Biochemist: The binder covers a largely helical surface, mixing aromatic, aliphatic and charged side chains, on a PRD domain protein from Lactobacillaceae.

The target sequence is MKFVNKINNNVALAQDEHDVDWVLIGRGIGFGKEPGDPITEDQIDRRFKAQKDEVTHQNPPAMLQHINPDTLQLATLVSDRVAERLGIHFSNYNYLALADHIDFALERAKGDQDYPTELRWDVKNLFPKEYAAAQYALALIQEQTGVKLPPSELTFFTYHFVSAQSDETLLEDTVEVANLANRIIEIVSYSFQMQPDPTSLNYARFMTHLRYFIIRQLKGGSEEIALDPLIGEVVKERYPKAYQAAVKIAEYLHQSKGWTISESEKMYLTLHIWRLTRE

The starting 70-residue minibinder is MDFDDEFLRKFDKLAEKYSFSHVLQYFFYEYPDLGLDDFRDFLRENGYEVFYVQDEDDSSRVLLVYRRIQ

Computed backbone of the complex, before any changes:
Amino acid sequence: MKFVNKINNNVALAQDEHDVDWVLIGRGIGFGKEPGDPITEDQIDRRFKAQKDEVTHQNPPAMLQHINPDTLQLATLVSDRVAERLGIHFSNYNYLALADHIDFALERAKGDQDYPTELRWDVKNLFPKEYAAAQYALALIQEQTGVKLPPSELTFFTYHFVSAQSDETLLEDTVEVANLANRIIEIVSYSFQMQPDPTSLNYARFMTHLRYFIIRQLKGGSEEIALDPLIGEVVKERYPKAYQAAVKIAEYLHQSKGWTISESEKMYLTLHIWRLTRE
Amino acid sequence: MDFDDEFLRKFDKLAEKYSFSHVLQYFFYEYPDLGLDDFRDFLRENGYEVFYVQDEDDSSRVLLVYRRIQ
């Protein structure tokens, strides 16, 4: 790789031996360099091909100029520490999405700007490991910058860490899982005229099963369920109100996602709705 | 599409100061029955810039919601 020009001290434009342009990220990678200087592989933490997207009319190198250089260093630290804690790897996509998010969050901390409080979803029960990592990340950011990010950021850092757990789970998919889970809880709450206690063990168990159910549907929804059909029919007959809530959930998911929820899957939901609402 | 002027104004203000996950959650909050394809269509039809990043396997991915194109 040969240096082309500095974007900042930790971000450089470079060219390989095939005249392919690259954006390179690494500590001090742009410092004290001139065009044509070599860049060794041990200096490079991450690399991105520089290409124009004709649909968006954007250039990736120009995009990176908007992210504060100190934020990129912080994002590297946060991603490395969280990756170690969760036993994961941040892809280039997950890293850059996280860096962009941190940059916006730190900029907001300079003013009196709030995310609308009614829009905050509690994802602690849906993604407990990633939520704990988000708590750690906010503490680390405060330690490194002196900035205490608001508790609403726990939700959004959780999304980023969930999406980093799997190559098949995009950031947008993670936010959609949270939306669908919130809507399903609303259907249950309206059907039983109750507000489930989010601190209860039964609620945490329900959210765990709901996460698996939604993710299974996102992957195609034709998965075999290990639930005994005879047990399912007994639960349907014993708990008709929970079954009717499961039917309403299936109708919602059909209307919103085009999903067809099988009878076995409705019995699965019925069992877990009954367990949530029996108290 | 069917989006009202109040939503469009609020979304535009959020997009100035909030990242992709924030504005996507706001979209789902206002239109909980819509999906990701509707959100992508909304962005294109309303002139929002979207950045690509290629993964290590050369898969292109939508990364950012950017300011409205003027």

How does it sit?

Structural biologist: Its second helix lies against target Y115, F156 and E172, while its strands cover the region around target Y93. All structures and binding outcomes here are computed, not measured. Each variant is compared with the parent sequence, meaning the best design so far.

Biochemist: Is predicted binding lower or higher after K10R with F20Y?

Structural biologist: Higher. In the first helix, R10 forms a salt bridge to target E118, where lysine had no steady partner. In the second, Y20 gives up phenylalanine's contact with target L171 but hydrogen-bonds to E172. Either substitution could be responsible, and both are kept.

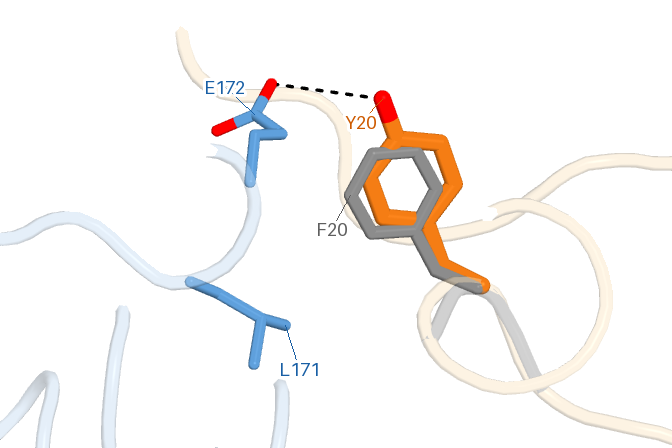
F20Y beside target L171 and E172, with the old side chain gray, the new one orange and target residues blue. These views use one predicted model apiece and draw its polar contacts as dashes; a bond that most other predictions lack is treated as absent in the text.

Biochemist: Does Y66R give the target a stronger partner?

Structural biologist: Yes, a stronger one is predicted. Tyrosine on the second strand made no lasting contact, whereas arginine rests against target F104. Binder S21 also gains a hydrogen bond to target H160 while some other contacts fade, so the benefit may be partly indirect. Y66R is carried forward.

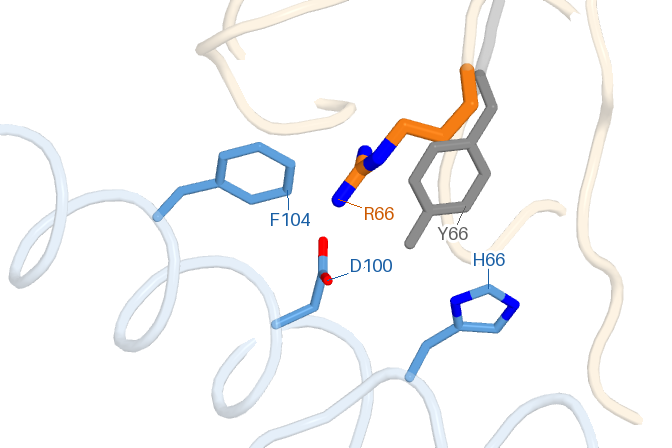
Y66R with target H66, D100 and F104.

Biochemist: Is K17R with D33G predicted to strengthen or weaken binding?

Structural biologist: To weaken it greatly. R17, in the first helix, keeps the backbone hydrogen bond to target R108 and adds one to Q113. In a loop, G33 loses most of aspartate's contact with target S256. Glycine may loosen that loop, but the two effects cannot be separated.

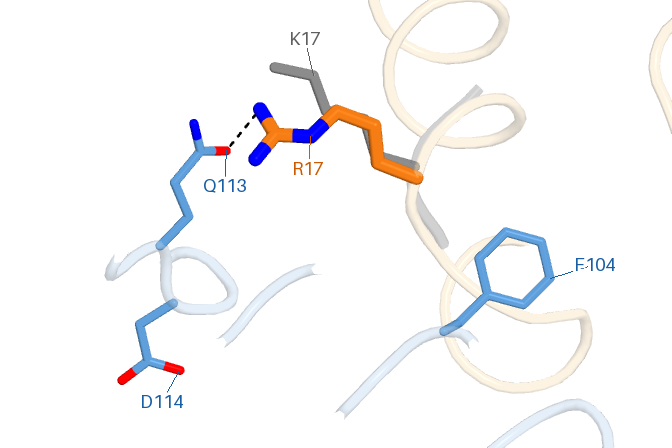
K17R with target F104, Q113 and D114.

Biochemist: Would you expect E56I to destabilise the complex?

Structural biologist: Yes, severely, and the prediction no longer places the binder reliably. The loop glutamate had no regular target partner, so lost contacts don't explain it. A branched hydrophobic residue may suit this loop poorly.

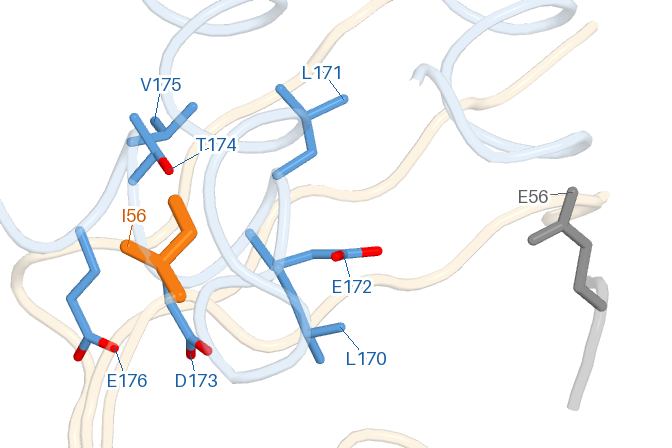
E56I laid onto the earlier design's pose, with target residues L170 through E176.

Biochemist: Is binding lower or higher after E56D?

Structural biologist: Higher, as modelled. Unlike glutamate, aspartate nestles against target S91 and N92, hydrogen-bonding to both the side chain and backbone of N92. The charge is unchanged, so the shorter reach probably positions the carboxylate better. E56D joins the parent sequence.

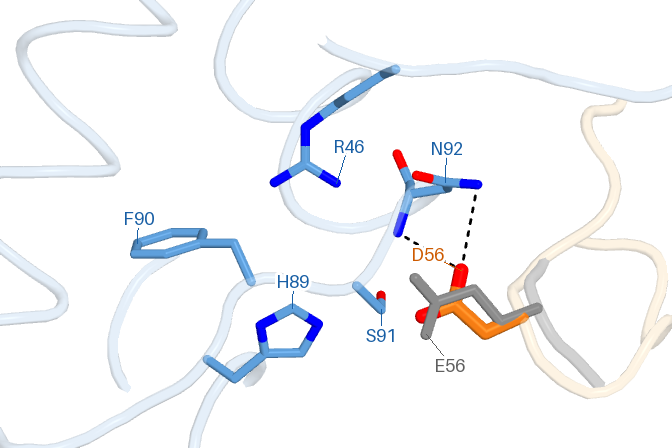
E56D with target R46, H89, F90, S91 and N92.

Biochemist: Does V65S make a stronger partner?

Structural biologist: No, a weaker one is predicted. Neither residue at this second-strand position contacts the target steadily, yet binder L64 loses target F104 and binder D56 loosens against target N92. Valine favors strands, so it may support the binder's own fold.

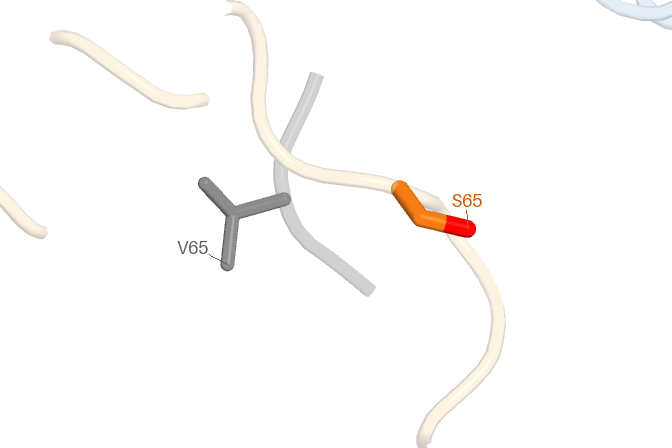
V65S, with no target residue close enough to be drawn.

Biochemist: Should L24I strengthen or weaken binding?

Structural biologist: It is predicted to weaken it sharply, leaving no dependable binding arrangement. Leucine in the second helix lies against target E172 and V175. Isoleucine is the same size but branches nearer the backbone, which may spoil the fit or the helix.

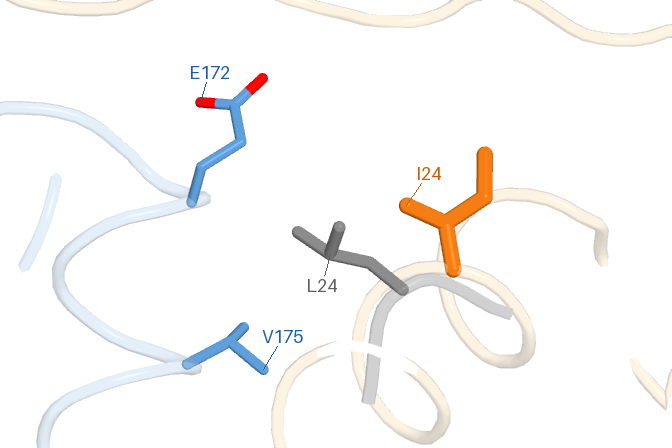
L24I laid onto the earlier design's pose, with target E172 and V175.

Biochemist: Would L63F destabilise the complex?

Structural biologist: Yes, probably by a large margin. On the second strand, phenylalanine keeps leucine's contacts with target L96 and A97 and also reaches M63 and D100. However, binder D55 loses its hydrogen bond to the target Y93 backbone, and binder R61 its salt bridge to target E172. The ring may displace these neighbours.

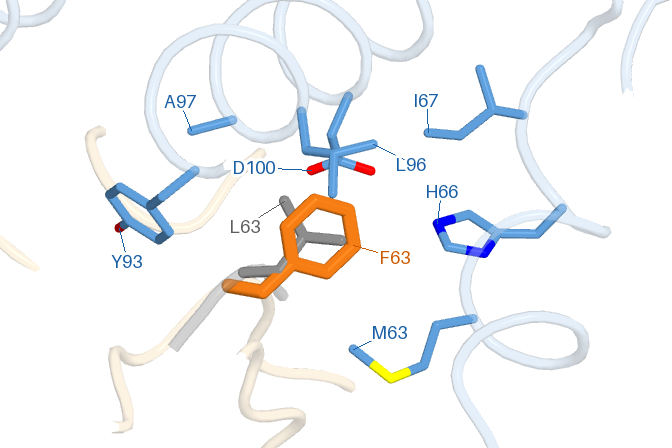
L63F with target residues including Y93, L96, A97 and D100.

Biochemist: Is binding lower or higher after E49S?

Structural biologist: Much lower in the prediction. This first-strand glutamate only grazes target Q58, and serine has no stable contact. Farther away, binder R10 and K17 lose their links to target E118 and R108. The local contacts don't explain so large a drop.

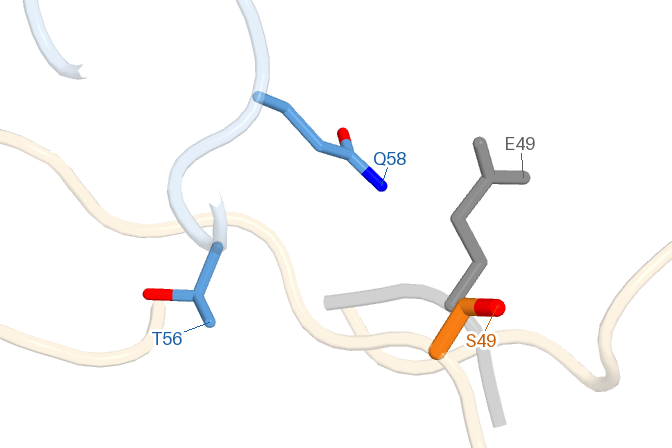
E49S with target T56 and Q58.

Biochemist: Does R61E yield a stronger partner?

Structural biologist: No, a far weaker one is expected. Arginine on the second strand lies along target Y93 and L170 and pairs with E172. Glutamate merely brushes Y93, and binder D55 loses its hydrogen bonds too. Reversing the charge near an acidic target residue plausibly turns attraction into repulsion.

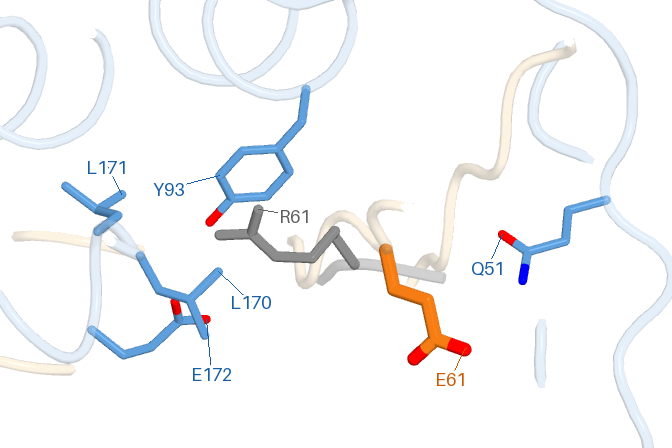
R61E with target residues including Y93, L170 and E172.

Biochemist: Is D55N predicted to strengthen or weaken binding?

Structural biologist: To weaken it substantially. This first-strand aspartate hydrogen-bonds to target S91 and the Y93 backbone, while asparagine retains only a faint contact with Y93. Binder D56 and R61 lose polar contacts as well. The amide swaps an acceptor oxygen for a donor and removes the charge, which may unravel this network.

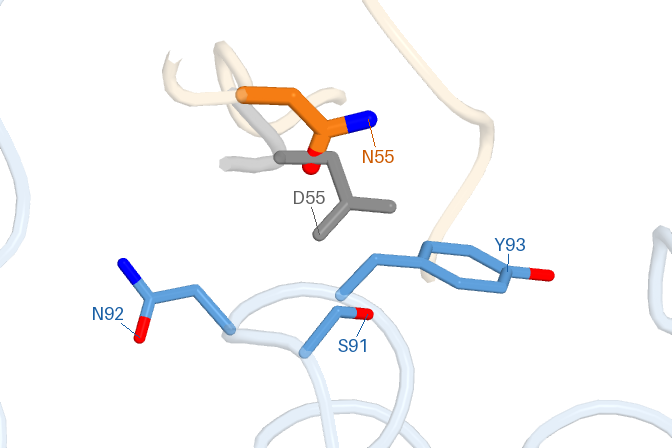
D55N with target S91, N92 and Y93.

Biochemist: Would you expect Q25M with Y29E to destabilise the complex?

Structural biologist: Yes, it is likely much less stable. Both sit in the second helix. M25 stays among target W121, F156 and Y159 but cannot make glutamine's hydrogen bonds to Y159 and the L119 backbone. E29 trades tyrosine's packing against target W121 for a hydrogen bond to it and a salt bridge to R120. The gains apparently fail to compensate, though neither substitution can be blamed alone.

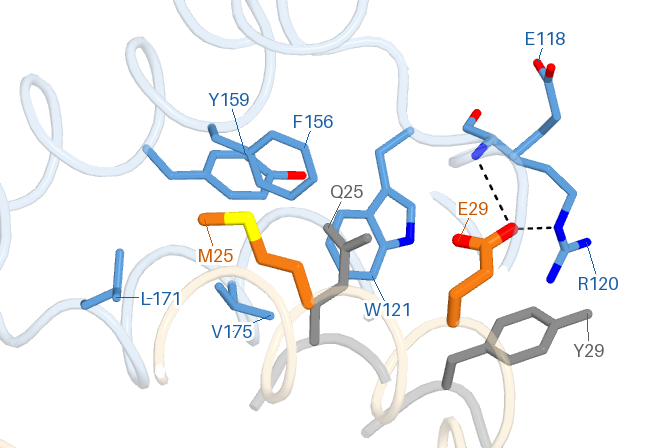
Q25M and Y29E with target residues including R120, W121, F156 and Y159.

Biochemist: Is binding lower or higher after L24F?

Structural biologist: Predicted binding is far lower, and the binder's placement becomes uncertain. Both isoleucine and phenylalanine fare badly here, suggesting that the site against target E172 and V175 needs leucine's shape as well as its hydrophobicity.

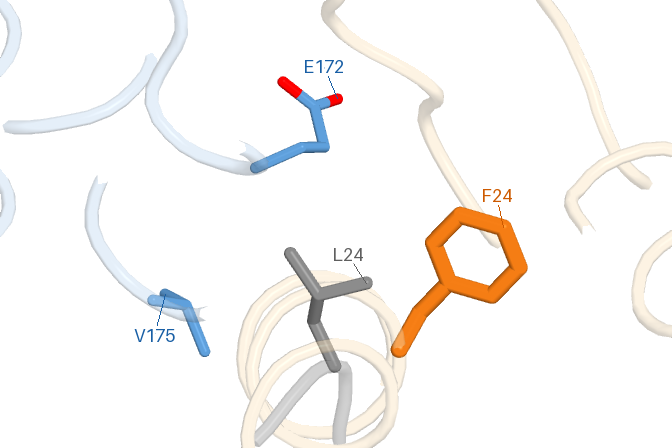
L24F laid onto the earlier design's pose, with target E172 and V175.

Biochemist: Does S21R give the target a stronger partner?

Structural biologist: No, a much weaker one is predicted, with no trustworthy model of the complex. Serine, early in the second helix, hydrogen-bonds to target H160 and touches L171. Arginine probably cannot fit that space.

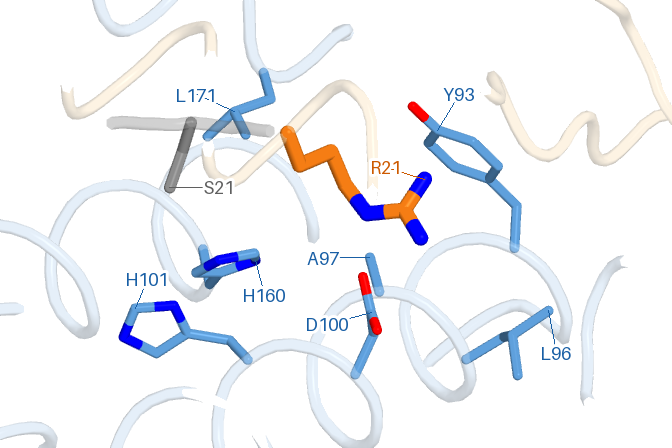
S21R with target residues including D100, H101, H160 and L171.

Biochemist: Should D55N with V62L strengthen or weaken binding?

Structural biologist: It is predicted to weaken it heavily. On the second strand, L62 preserves valine's backbone hydrogen bond to target Y93, but N55 again lacks aspartate's bonds to target S91 and Y93. D55N alone already causes a large drop, so V62L offers no rescue and its own effect is unclear.

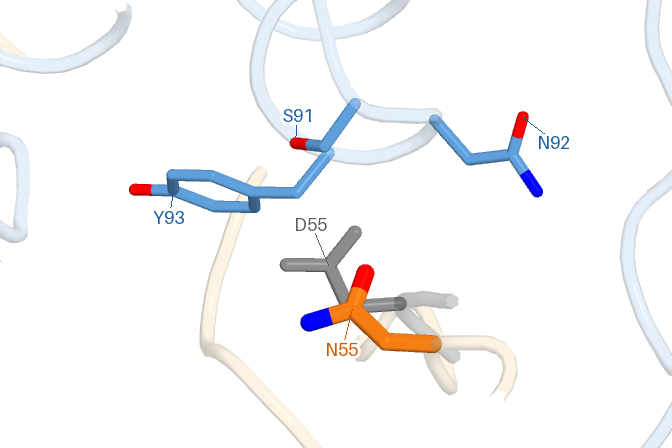
D55N with target S91, N92 and Y93.

Biochemist: Would S19F destabilise the complex?

Structural biologist: Yes, likely by a lot. Serine, in the loop before the second helix, hydrogen-bonds to target H101. Phenylalanine loses that bond while spreading against target A97, D100, H101, F104, H160 and L171. Binder Q25 and Y29 lose packing against target Y159 and W121, respectively, so the ring may wedge the helix out of position.

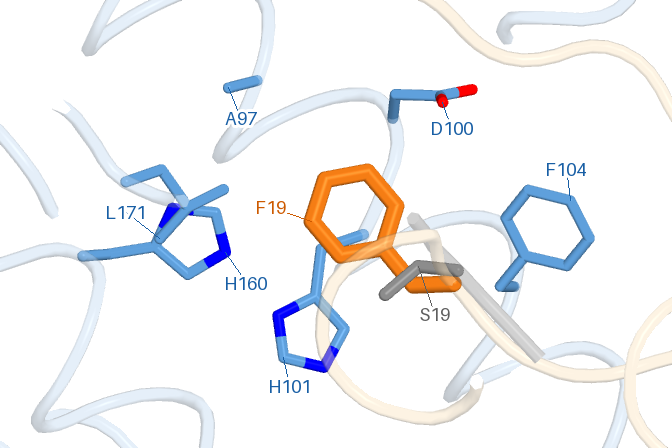
S19F with target A97, D100, H101, F104, H160 and L171.

Biochemist: Which design comes out best overall?

Structural biologist: The one carrying K10R, F20Y, E56D and Y66R. It is predicted to bind far better than the start, with a confidently modelled interface, although R66 keeps no steady target contact in that model.

Its sequence is MDFDDEFLRRFDKLAEKYSYSHVLQYFFYEYPDLGLDDFRDFLRENGYEVFYVQDDDDSSRVLLVRRRIQ

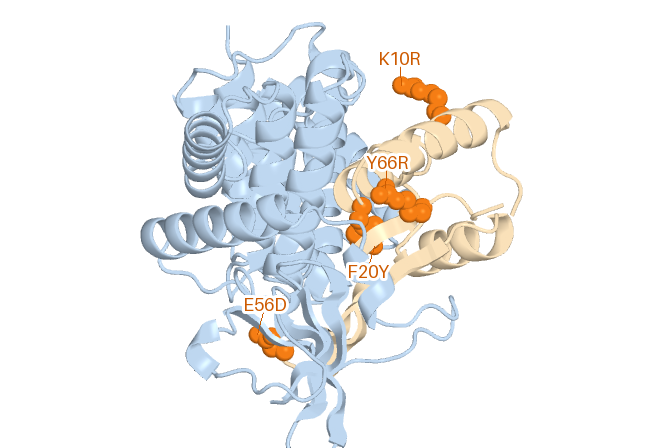
The whole final complex, with the target pale blue, the binder pale orange and side chains that differ from the start as orange spheres.

Biochemist: What does this target want from a binder?

Structural biologist: Around the second helix, the predictions favor small hydrogen-bonding residues at binder positions 19 and 21, facing target H101 and H160, and leucine at 24 against target V175. They favor keeping binder Q25 and Y29 together at the target's aromatic patch around W121. Binder R10 and Y20, judged only as a pair, supply polar partners for target E118 and E172.

Around the strands, they favor aspartates at binder positions 55 and 56 for target S91 to Y93, arginine at 61 for target E172, and leucine at 63 against target L96 and A97. Binder E49, V65 and R66 are also preferred despite little direct contact.

They argue against bulky replacements at snug sites, reversing the charge at 61 and neutralising 55. Touching more of the target is no gain when it costs well-placed hydrogen bonds and salt bridges.